# Changing a minibinder against an Agreia ferredoxin-type protein

The target is a 2Fe-2S ferredoxin-type domain-containing protein from Agreia.

Target sequence: MESDTGNPLVVEFDGEQHELLWPPAVPLAVFLKSRGIKVPYACGEGYCGGCIARLTGGSVTMAINEILDDDDLANDLILGCQAVPDGDEPISVRYD

Starting binder sequence: GPEENAVTVKITKEQLERFDKEPAAFYNFVSGNWADAIMDHGAPLKIENPEGKSAVIPDDPSKFSAAMEEAAKKLLSPEGEKSFKKFHDKRQ

The predicted pose of the binder on its target:
């Protein structure tokens, strides 16, 4: 309704697929939580592994990352509590 | 209005001093409490600082970014507001 700006987002979680419009500057896990999608979320500050997801398409940036190393990033892992859209491309994410 | 049923959280003096220096901490505090307010109560978030100033973050995600800038303006010191704006501009 009032959500016509943002990046197209597809989230796969708990065997379900959600198609959303991800507005600027809202962290992924926080946004999904605000939409009633109860994805893993713990510290919210980038220090724990309780919000890890896999980026399967598109790009994000993370302000704080104290957990994921270079190998994790190379395997497309992101911190859901820190990730915001980067650019205008569609984004897809999978929670294992 | 949405403010009538807002979930209110208060910033301590110690938190305000931290947020003035660490814009990411302010962002994480607000966004976490905002999501909790929506999930637990279906309500917007109201934040009060020790000086009695307040800001409201509407429960509409499309308004979140603008509301964060207004919250920093209302709640943080002038130096904290400037620091937050630089941080926030990079995330948009």
């Amino acid at each position: 309704m009032e959500s016509d700006t943002g990046n197209p987002l597809v989230v796969e979680f708990d065997g379900e697929q959600h198609e959303l419009l991800w507005p600027p500057a809202v962290p992924l896990a926080v946004f999904l939580k605000s939409r009633g999608i109860k994805v893993p979320y713990a510290c919210g500050e980038g220090y724990c592994g309780g919000c890890i997801a896999r980026l399967t398409g598109g790009s994000v940036t993370m302000a704080i990352n104290e957990i994921l190393d270079d190998d994790d990033l190379a395997n497309d892992l992101i911190l859901g509590c820190q990730a915001v859209p980067d650019g205008d491309e569609p984004i897809s994410v999978r929670y294992d | 209005g949405p403010e009538e049923n807002a979930v209110t959280v208060k910033i301590t003096k110690e938190q305000l001093e931290r947020f003035d220096k660490e814009p990411a901490a302010f962002y994480n505090f607000v966004s976490g409490n905002w999501a909790d307010a929506i999930m637990d109560h279906g309500a917007p978030l109201k934040i009060e600082n020790p000086e009695g100033k307040s800001a409201v973050i509407p429960d509409d995600p499309s308004k979140f970014s603008a509301a964060m800038e207004e919250a920093a303006k209302k709640l943080l010191s002038p130096e904290g507001e400037k620091s937050f704006k630089k941080f926030h501009d990079k995330r948009q």

All structures here are computed, and every effect on binding is a prediction drawn from them, not a measurement.

## Helices 2 and 3 and the loop at D60

Step 1. Binder S31, in helix 2, rests against target P27 and V30, while binder S65, in helix 3, grazes target P24 and A25. Are S31→T and S65→N together predicted to favour or disfavour binding to the target?

Result: They strongly disfavour predicted binding, and the binder can no longer be placed reliably. Threonine's extra methyl may crowd a tight spot, but the two changes cannot be judged separately. The starting design remains the parent sequence, the best so far, on which the next change is made.

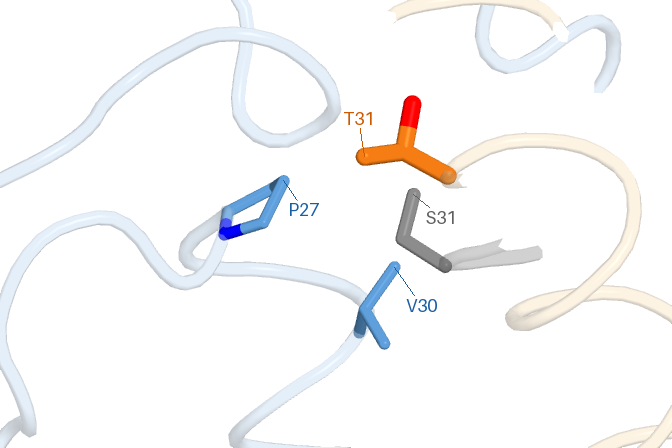
S31→T beside target P27 and V30, with the old side chain gray, the new one orange and target residues blue. Only one of the repeated predictions is pictured each time, with dashes for its possible hydrogen bonds; the text follows the consensus of the predictions, so the two can differ.

Step 2. Binder D60 lies in a loop and has no lasting contact with the target. Does D60→N favour binding or disfavour it?

Result: Neither, the prediction suggests. Asparagine also finds no steady partner, so the negative charge here seems dispensable. The parent sequence is kept.

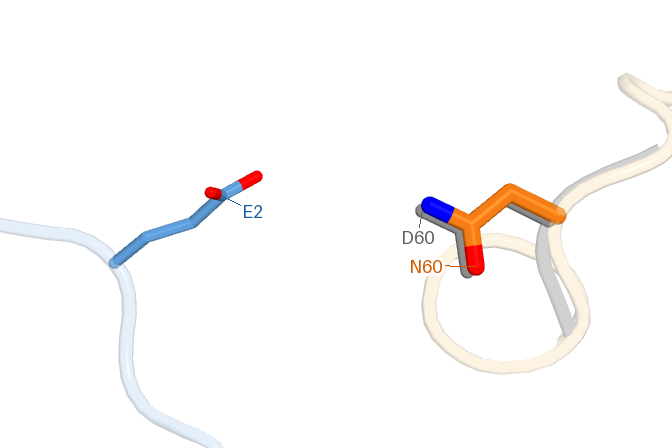
D60→N in the binder, shown with target E2.

Step 3. Binder F64, in helix 3, lays its ring against target A25 and V26. Would F64→Q be a setback for this binder?

Result: Yes, predicted binding worsens sharply, and no dependable complex emerges. A polar amide is probably a poor substitute for a hydrophobic ring against these two nonpolar residues. F64 stays.

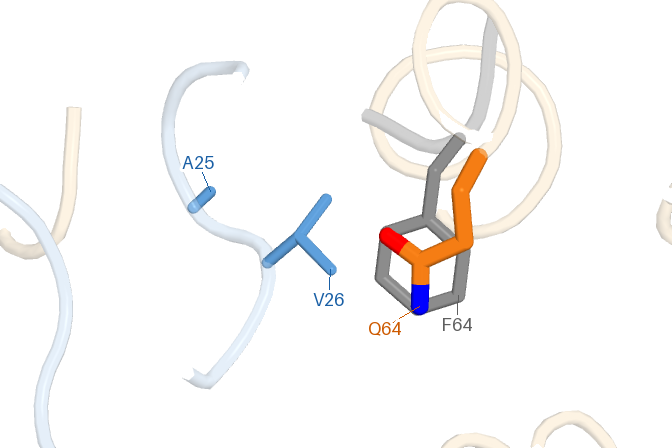
F64→Q beside target A25 and V26.

Step 4. D60→K reverses the charge of the binder loop residue that has no steady target partner. Will the target be bound less tightly afterwards?

Result: No, about equally tightly in the prediction. Lysine forms no lasting contact either. Neighbouring binder P61 now meets target P23, without evident benefit, and the change is not kept.

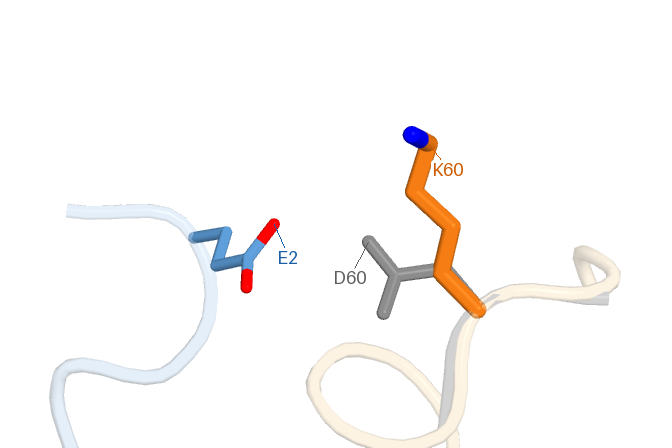
D60→K in the binder, shown with target E2.

Step 5. In helix 3, binder P61 sits against target F31, and binder F64 covers target A25 and V26. Is it worth making P61→Y and F64→N together?

Result: Probably not; binding is predicted to fall steeply, and the pair is dropped. With no trustworthy arrangement of the chains, new contacts cannot be read. Asparagine may share glutamine's problem in step 3, though a bulky tyrosine could do harm of its own.

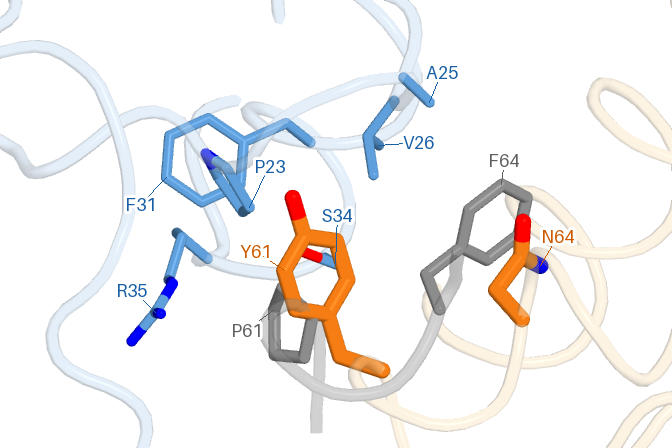
P61→Y and F64→N among target P23, A25, V26, F31, S34 and R35.

Step 6. Binder S62, in helix 3, only brushes target E2, S3 and P23. Can the S62→A variant out-bind the parent sequence?

Result: No, it is predicted to tie, so serine stays. Alanine retains just a faint touch on target P23. The hydroxyl apparently contributes little, and a lone methyl group offers nothing more.

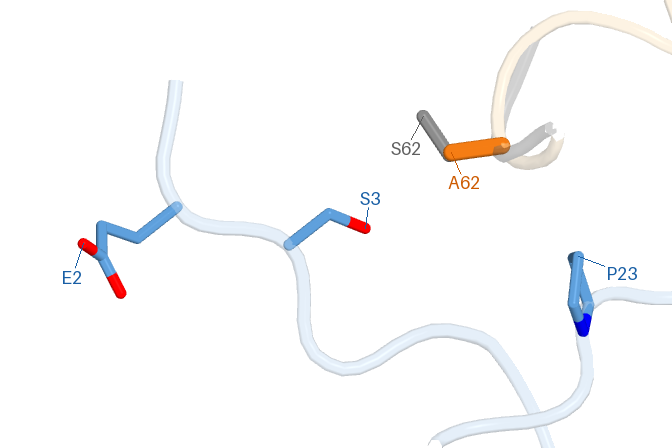
S62→A near target E2, S3 and P23.

Step 7. Binder A24, in helix 2, leans on target I64. What does A24→G do for binding to the target: favour it or disfavour it?

Result: It is predicted to do neither, and is not carried forward. Glycine loses the contact, while target E45 gains a salt bridge with binder R18 and packing from binder N28. These may offset the loss, or the methyl may simply matter little.

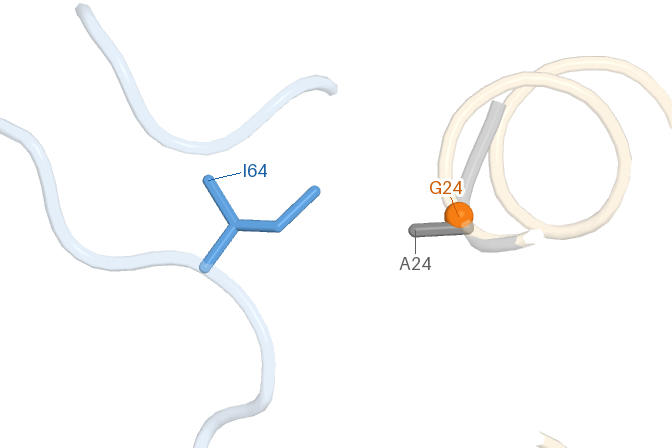
A24→G beside target I64.

Step 8. D60→Y puts an aromatic ring in the binder loop, where aspartate holds no steady contact. Does it favour binding or disfavour it?

Result: Neither, it seems from the model. Tyrosine only skims target E2. Three quite different replacements have now made no clear difference, which suggests that position 60 lies outside the working interface. The parent sequence stands.

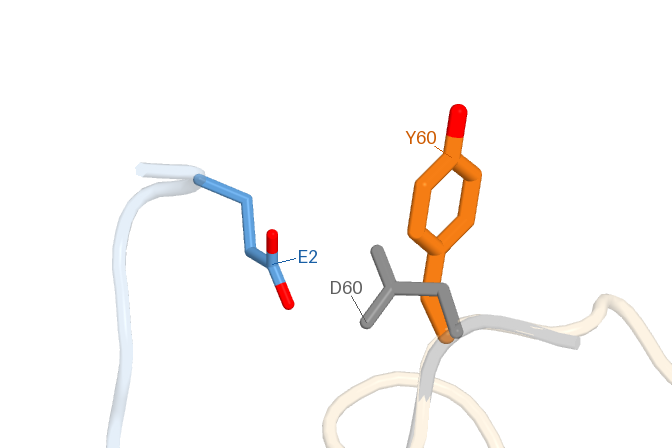
D60→Y in the binder, shown with target E2.

Step 9. Binder I38, in helix 2, contacts target S34, and binder S62 lightly touches target E2, S3 and P23. Would I38→V with S62→F set this binder back?

Result: No, predicted binding improves, and this variant becomes the parent sequence. V38 still meets target S34, while F62 settles against target L21 and P23. Binder N28 gains contact with target E45, although binder W34 loses target V26 and binder F64 loses target A25. A ring covering a nonpolar patch beyond serine's reach is a plausible explanation, but neither change is tested alone.

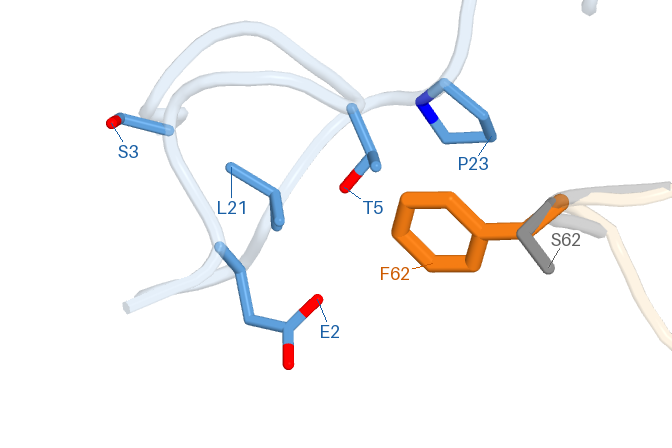
S62→F with target E2, S3, T5, L21 and P23.

Step 10. Binder S65, in helix 3, makes only glancing contact with target P24 and A25. Will the target be held less tightly after S65→F?

Result: Yes, less tightly according to the prediction, so S65 stays. The ring packs against target A25, and binder N28 picks up target G44. These added contacts do not explain the decline; perhaps a small polar side chain fits this edge more comfortably.

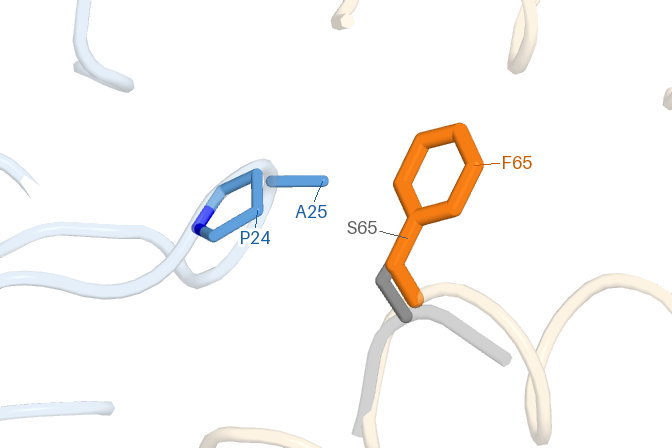
S65→F beside target P24 and A25.

## The surface from target A25 to R35

Step 11. Binder Y27, in helix 2, hydrogen-bonds to the backbone of target A25 and lies against target P27. Binder F64 contacts target V26. Are Y27→Q and F64→M worth making as a pair?

Result: Not for binding; no real change is expected, and the parent sequence is kept. Q27 only grazes target A25 and P27, and binder S31 loses target P27, but M64 maintains the contact with target V26. Methionine probably preserves the hydrophobic character needed there, and the tyrosine hydrogen bond appears not to be essential.

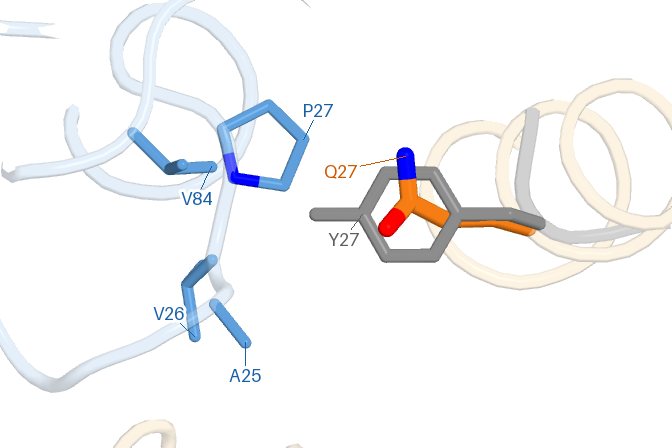
Y27→Q with target A25, V26, P27 and V84.

Step 12. Binder A35, in helix 2, tucks against target V30 and K33. Can the A35→Q variant bind better than the parent sequence?

Result: No, it is predicted to fall far short and is set aside. The binder shifts, with Q35 meeting target P27 and V30 and hydrogen-bonding to the backbone of target C81. Binder N28 trades target E45 for I64, and binder W34 and V38 gain target V26 and V30, respectively. Binder A24 comes off target I64, and binder Y27 off target P27. The likely cause is that glutamine cannot fit where alanine sits, so the helix is displaced.

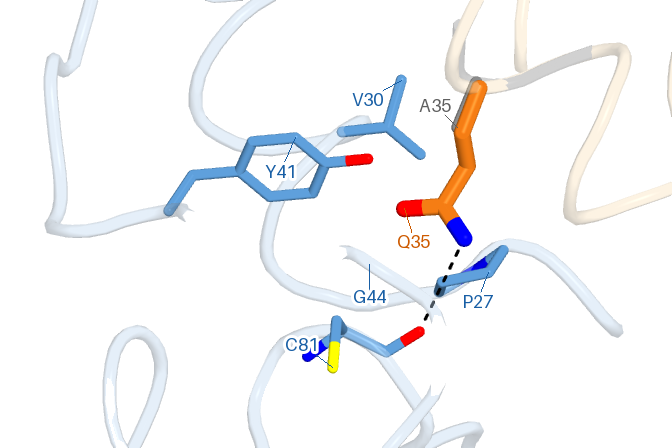
A35→Q, with the old binder laid onto the new pose, among target P27, V30, Y41, G44 and C81.

Step 13. In the parent sequence, binder F64 rests on target V26. Is the larger ring of F64→W expected to favour or disfavour binding to the target?

Result: It does neither in the prediction, so phenylalanine remains. W64 reaches both target A25 and V26, binder P61 gains target R35, and binder S31 loses target P27. Taken with steps 3 and 11, this suggests that hydrophobic bulk matters more here than exact shape.

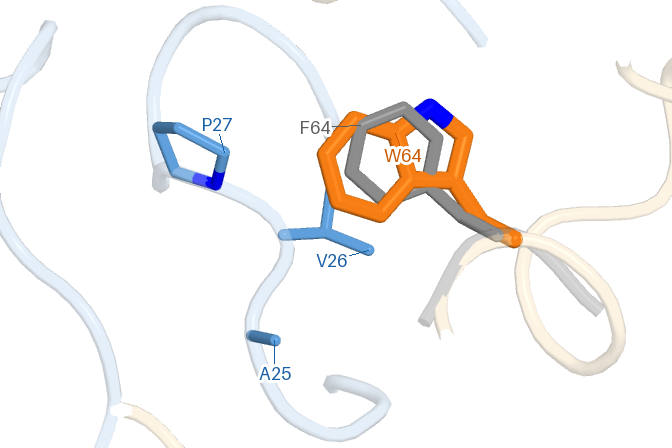
F64→W beside target A25, V26 and P27.

Step 14. Binder A35 fits against target V30 and K33, and binder F64 against target V26. Does combining A35→F with F64→Y favour binding or disfavour it?

Result: It heavily disfavours predicted binding, leaving no convincing placement for the binder, and neither change is kept. Crowding at position 35 would agree with step 12, although the new hydroxyl at position 64 may also carry a cost.

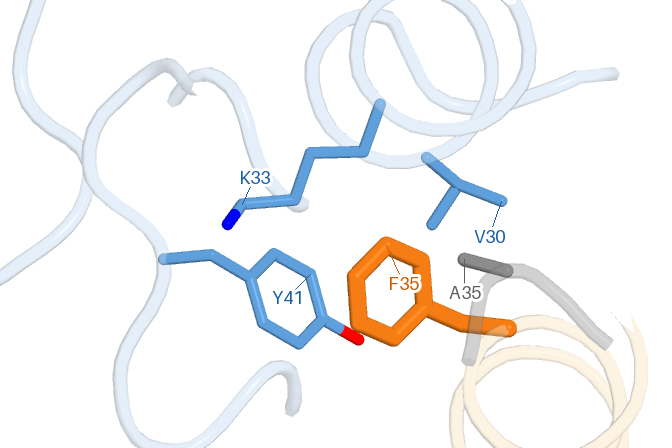
A35→F near target V30, K33 and Y41.

Step 15. Binder Y27 offers its ring to target P27 and a hydrogen bond to the backbone of target A25. Would Y27→F, which removes the hydroxyl, be a move backward?

Result: No, a move forward in predicted binding, and F27 joins the parent sequence. The ring stays on target P27, while the hydrogen bond disappears and binder S31 loses its own contact with that proline. The contacts alone do not account for the gain. Possibly the hydroxyl costs more to strip of water than its hydrogen bond repays.

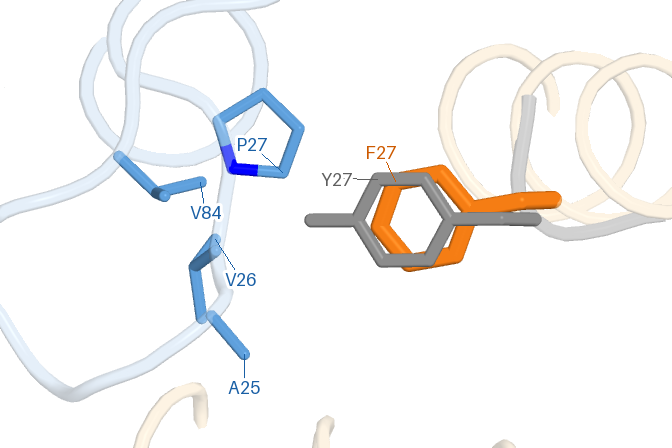
Y27→F with target A25, V26, P27 and V84.

Step 16. Binder P61, in helix 3, now nestles against target F31 and R35. Will the target be bound less tightly after P61→Y alone?

Result: Yes, far less tightly by prediction, with no reliable bound structure, so proline stays. Tyrosine may be too large for the site, and proline's rigid backbone may help shape the start of the helix. This change could therefore have been enough to cause the loss in step 5.

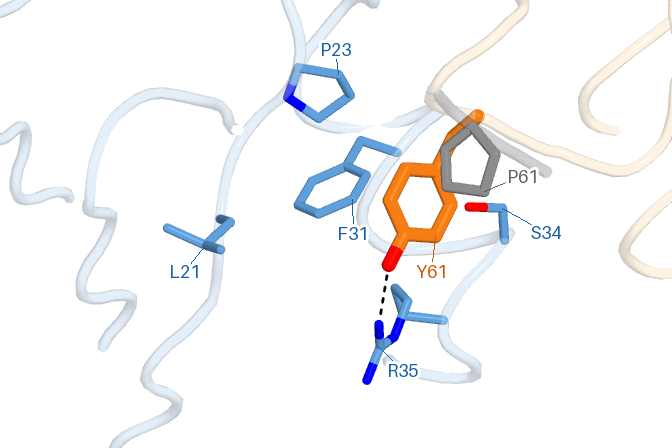
P61→Y among target L21, P23, F31, S34 and R35.

## Helix 4 and the patch around target A63

Step 17. Binder F62 covers target T5, L21 and P23. Binder R91, in helix 4, lies along target A63 and hydrogen-bonds to the backbone of target Q82. Is F62→K with R91→D worthwhile?

Result: Probably not; a large drop in binding is predicted, and the binder's position becomes uncertain. Lysine gives up the aromatic cover, while aspartate is short, negatively charged and unable to donate arginine's hydrogen bond. Either could be responsible, and both are discarded.

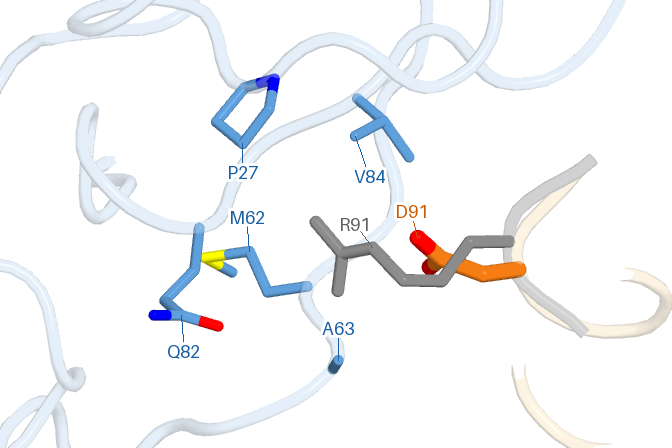
R91→D with target P27, M62, A63, Q82 and V84.

Step 18. Binder A35 touches target V30 and K33, while binder R91 engages target A63 and the Q82 backbone. Can a variant with A35→W and R91→V out-bind the parent sequence?

Result: No, its predicted binding falls far short, and no credible complex forms. Tryptophan probably overfills position 35, as the other large replacements seem to, so the pair says little about valine at 91. The parent sequence is unchanged.

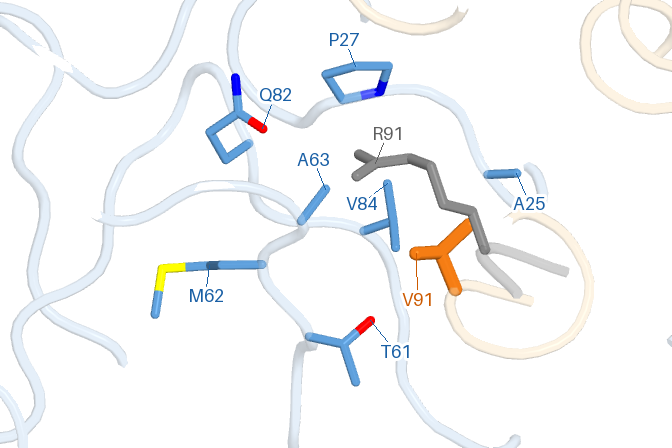
R91→V near target residues including A63, Q82 and V84.

Step 19. R91→L puts a nonpolar side chain in place of the binder arginine that contacts target A63 and bonds to the target Q82 backbone. Should it favour or disfavour binding to the target?

Result: It favours binding in the prediction and is kept. L91 gives up the hydrogen bond and packs against target A63 and V84. Elsewhere, binder S65 gains a hydrogen bond to the backbone of target P24, and binder R18 loses a salt bridge with target E45. Leucine probably suits this nonpolar patch because it covers it without bringing a charge along.

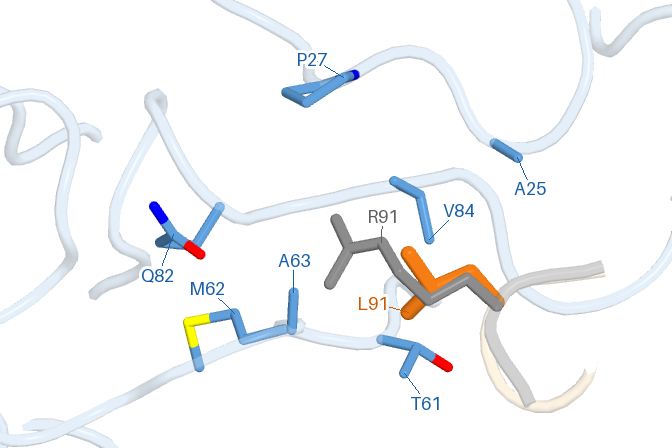
R91→L near target residues including T61, A63, Q82 and V84.

## The whole interface

The best design comes from step 19 and carries Y27→F, I38→V, S62→F and R91→L. It is predicted to bind far better than the start, and its interface is modelled with confidence.

Final binder sequence: GPEENAVTVKITKEQLERFDKEPAAFFNFVSGNWADAVMDHGAPLKIENPEGKSAVIPDDPFKFSAAMEEAAKKLLSPEGEKSFKKFHDKLQ

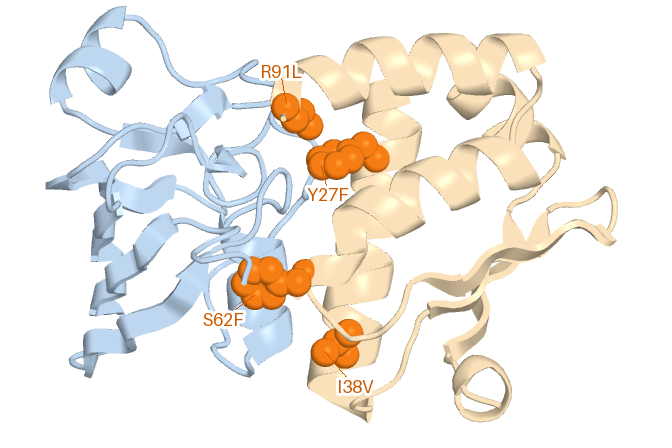
The final complex, with the target pale blue, the binder pale orange and side chains that differ from the start as orange spheres.

The predictions favour hydrophobic side chains on the target's nonpolar patches: binder F27 on target P27, binder L91 on target A63 and V84, and binder F64 on target V26. Tryptophan also serves at 64, as does methionine in the one pairing tried. Binder F62 on target L21 and P23 fits the same theme, though its benefit is seen only together with V38.

Where the chains come close, the predictions favour compact residues: binder A35 against target V30 and K33, binder P61 against target F31 and R35, and binder S65 beside target P24. Binder S31 may belong here too, on weaker evidence.

Several unchanged residues complete the modelled interface, with their preferences untested. Binder N28 hydrogen-bonds to target Q82, and binder D36 forms a salt bridge with target K33. Binder W34 covers target V30 and S34, binder M39 meets target K33 and K38, and binder F87 rests on target A63.

Binder position 60 offers little to gain, and position 24 tolerates losing its methyl. The predictions argue against bulk at 35, aromatic rings at 61 or 65, and a polar amide at 64. At 27 and 91, they favour nonpolar packing even at the price of a hydrogen bond.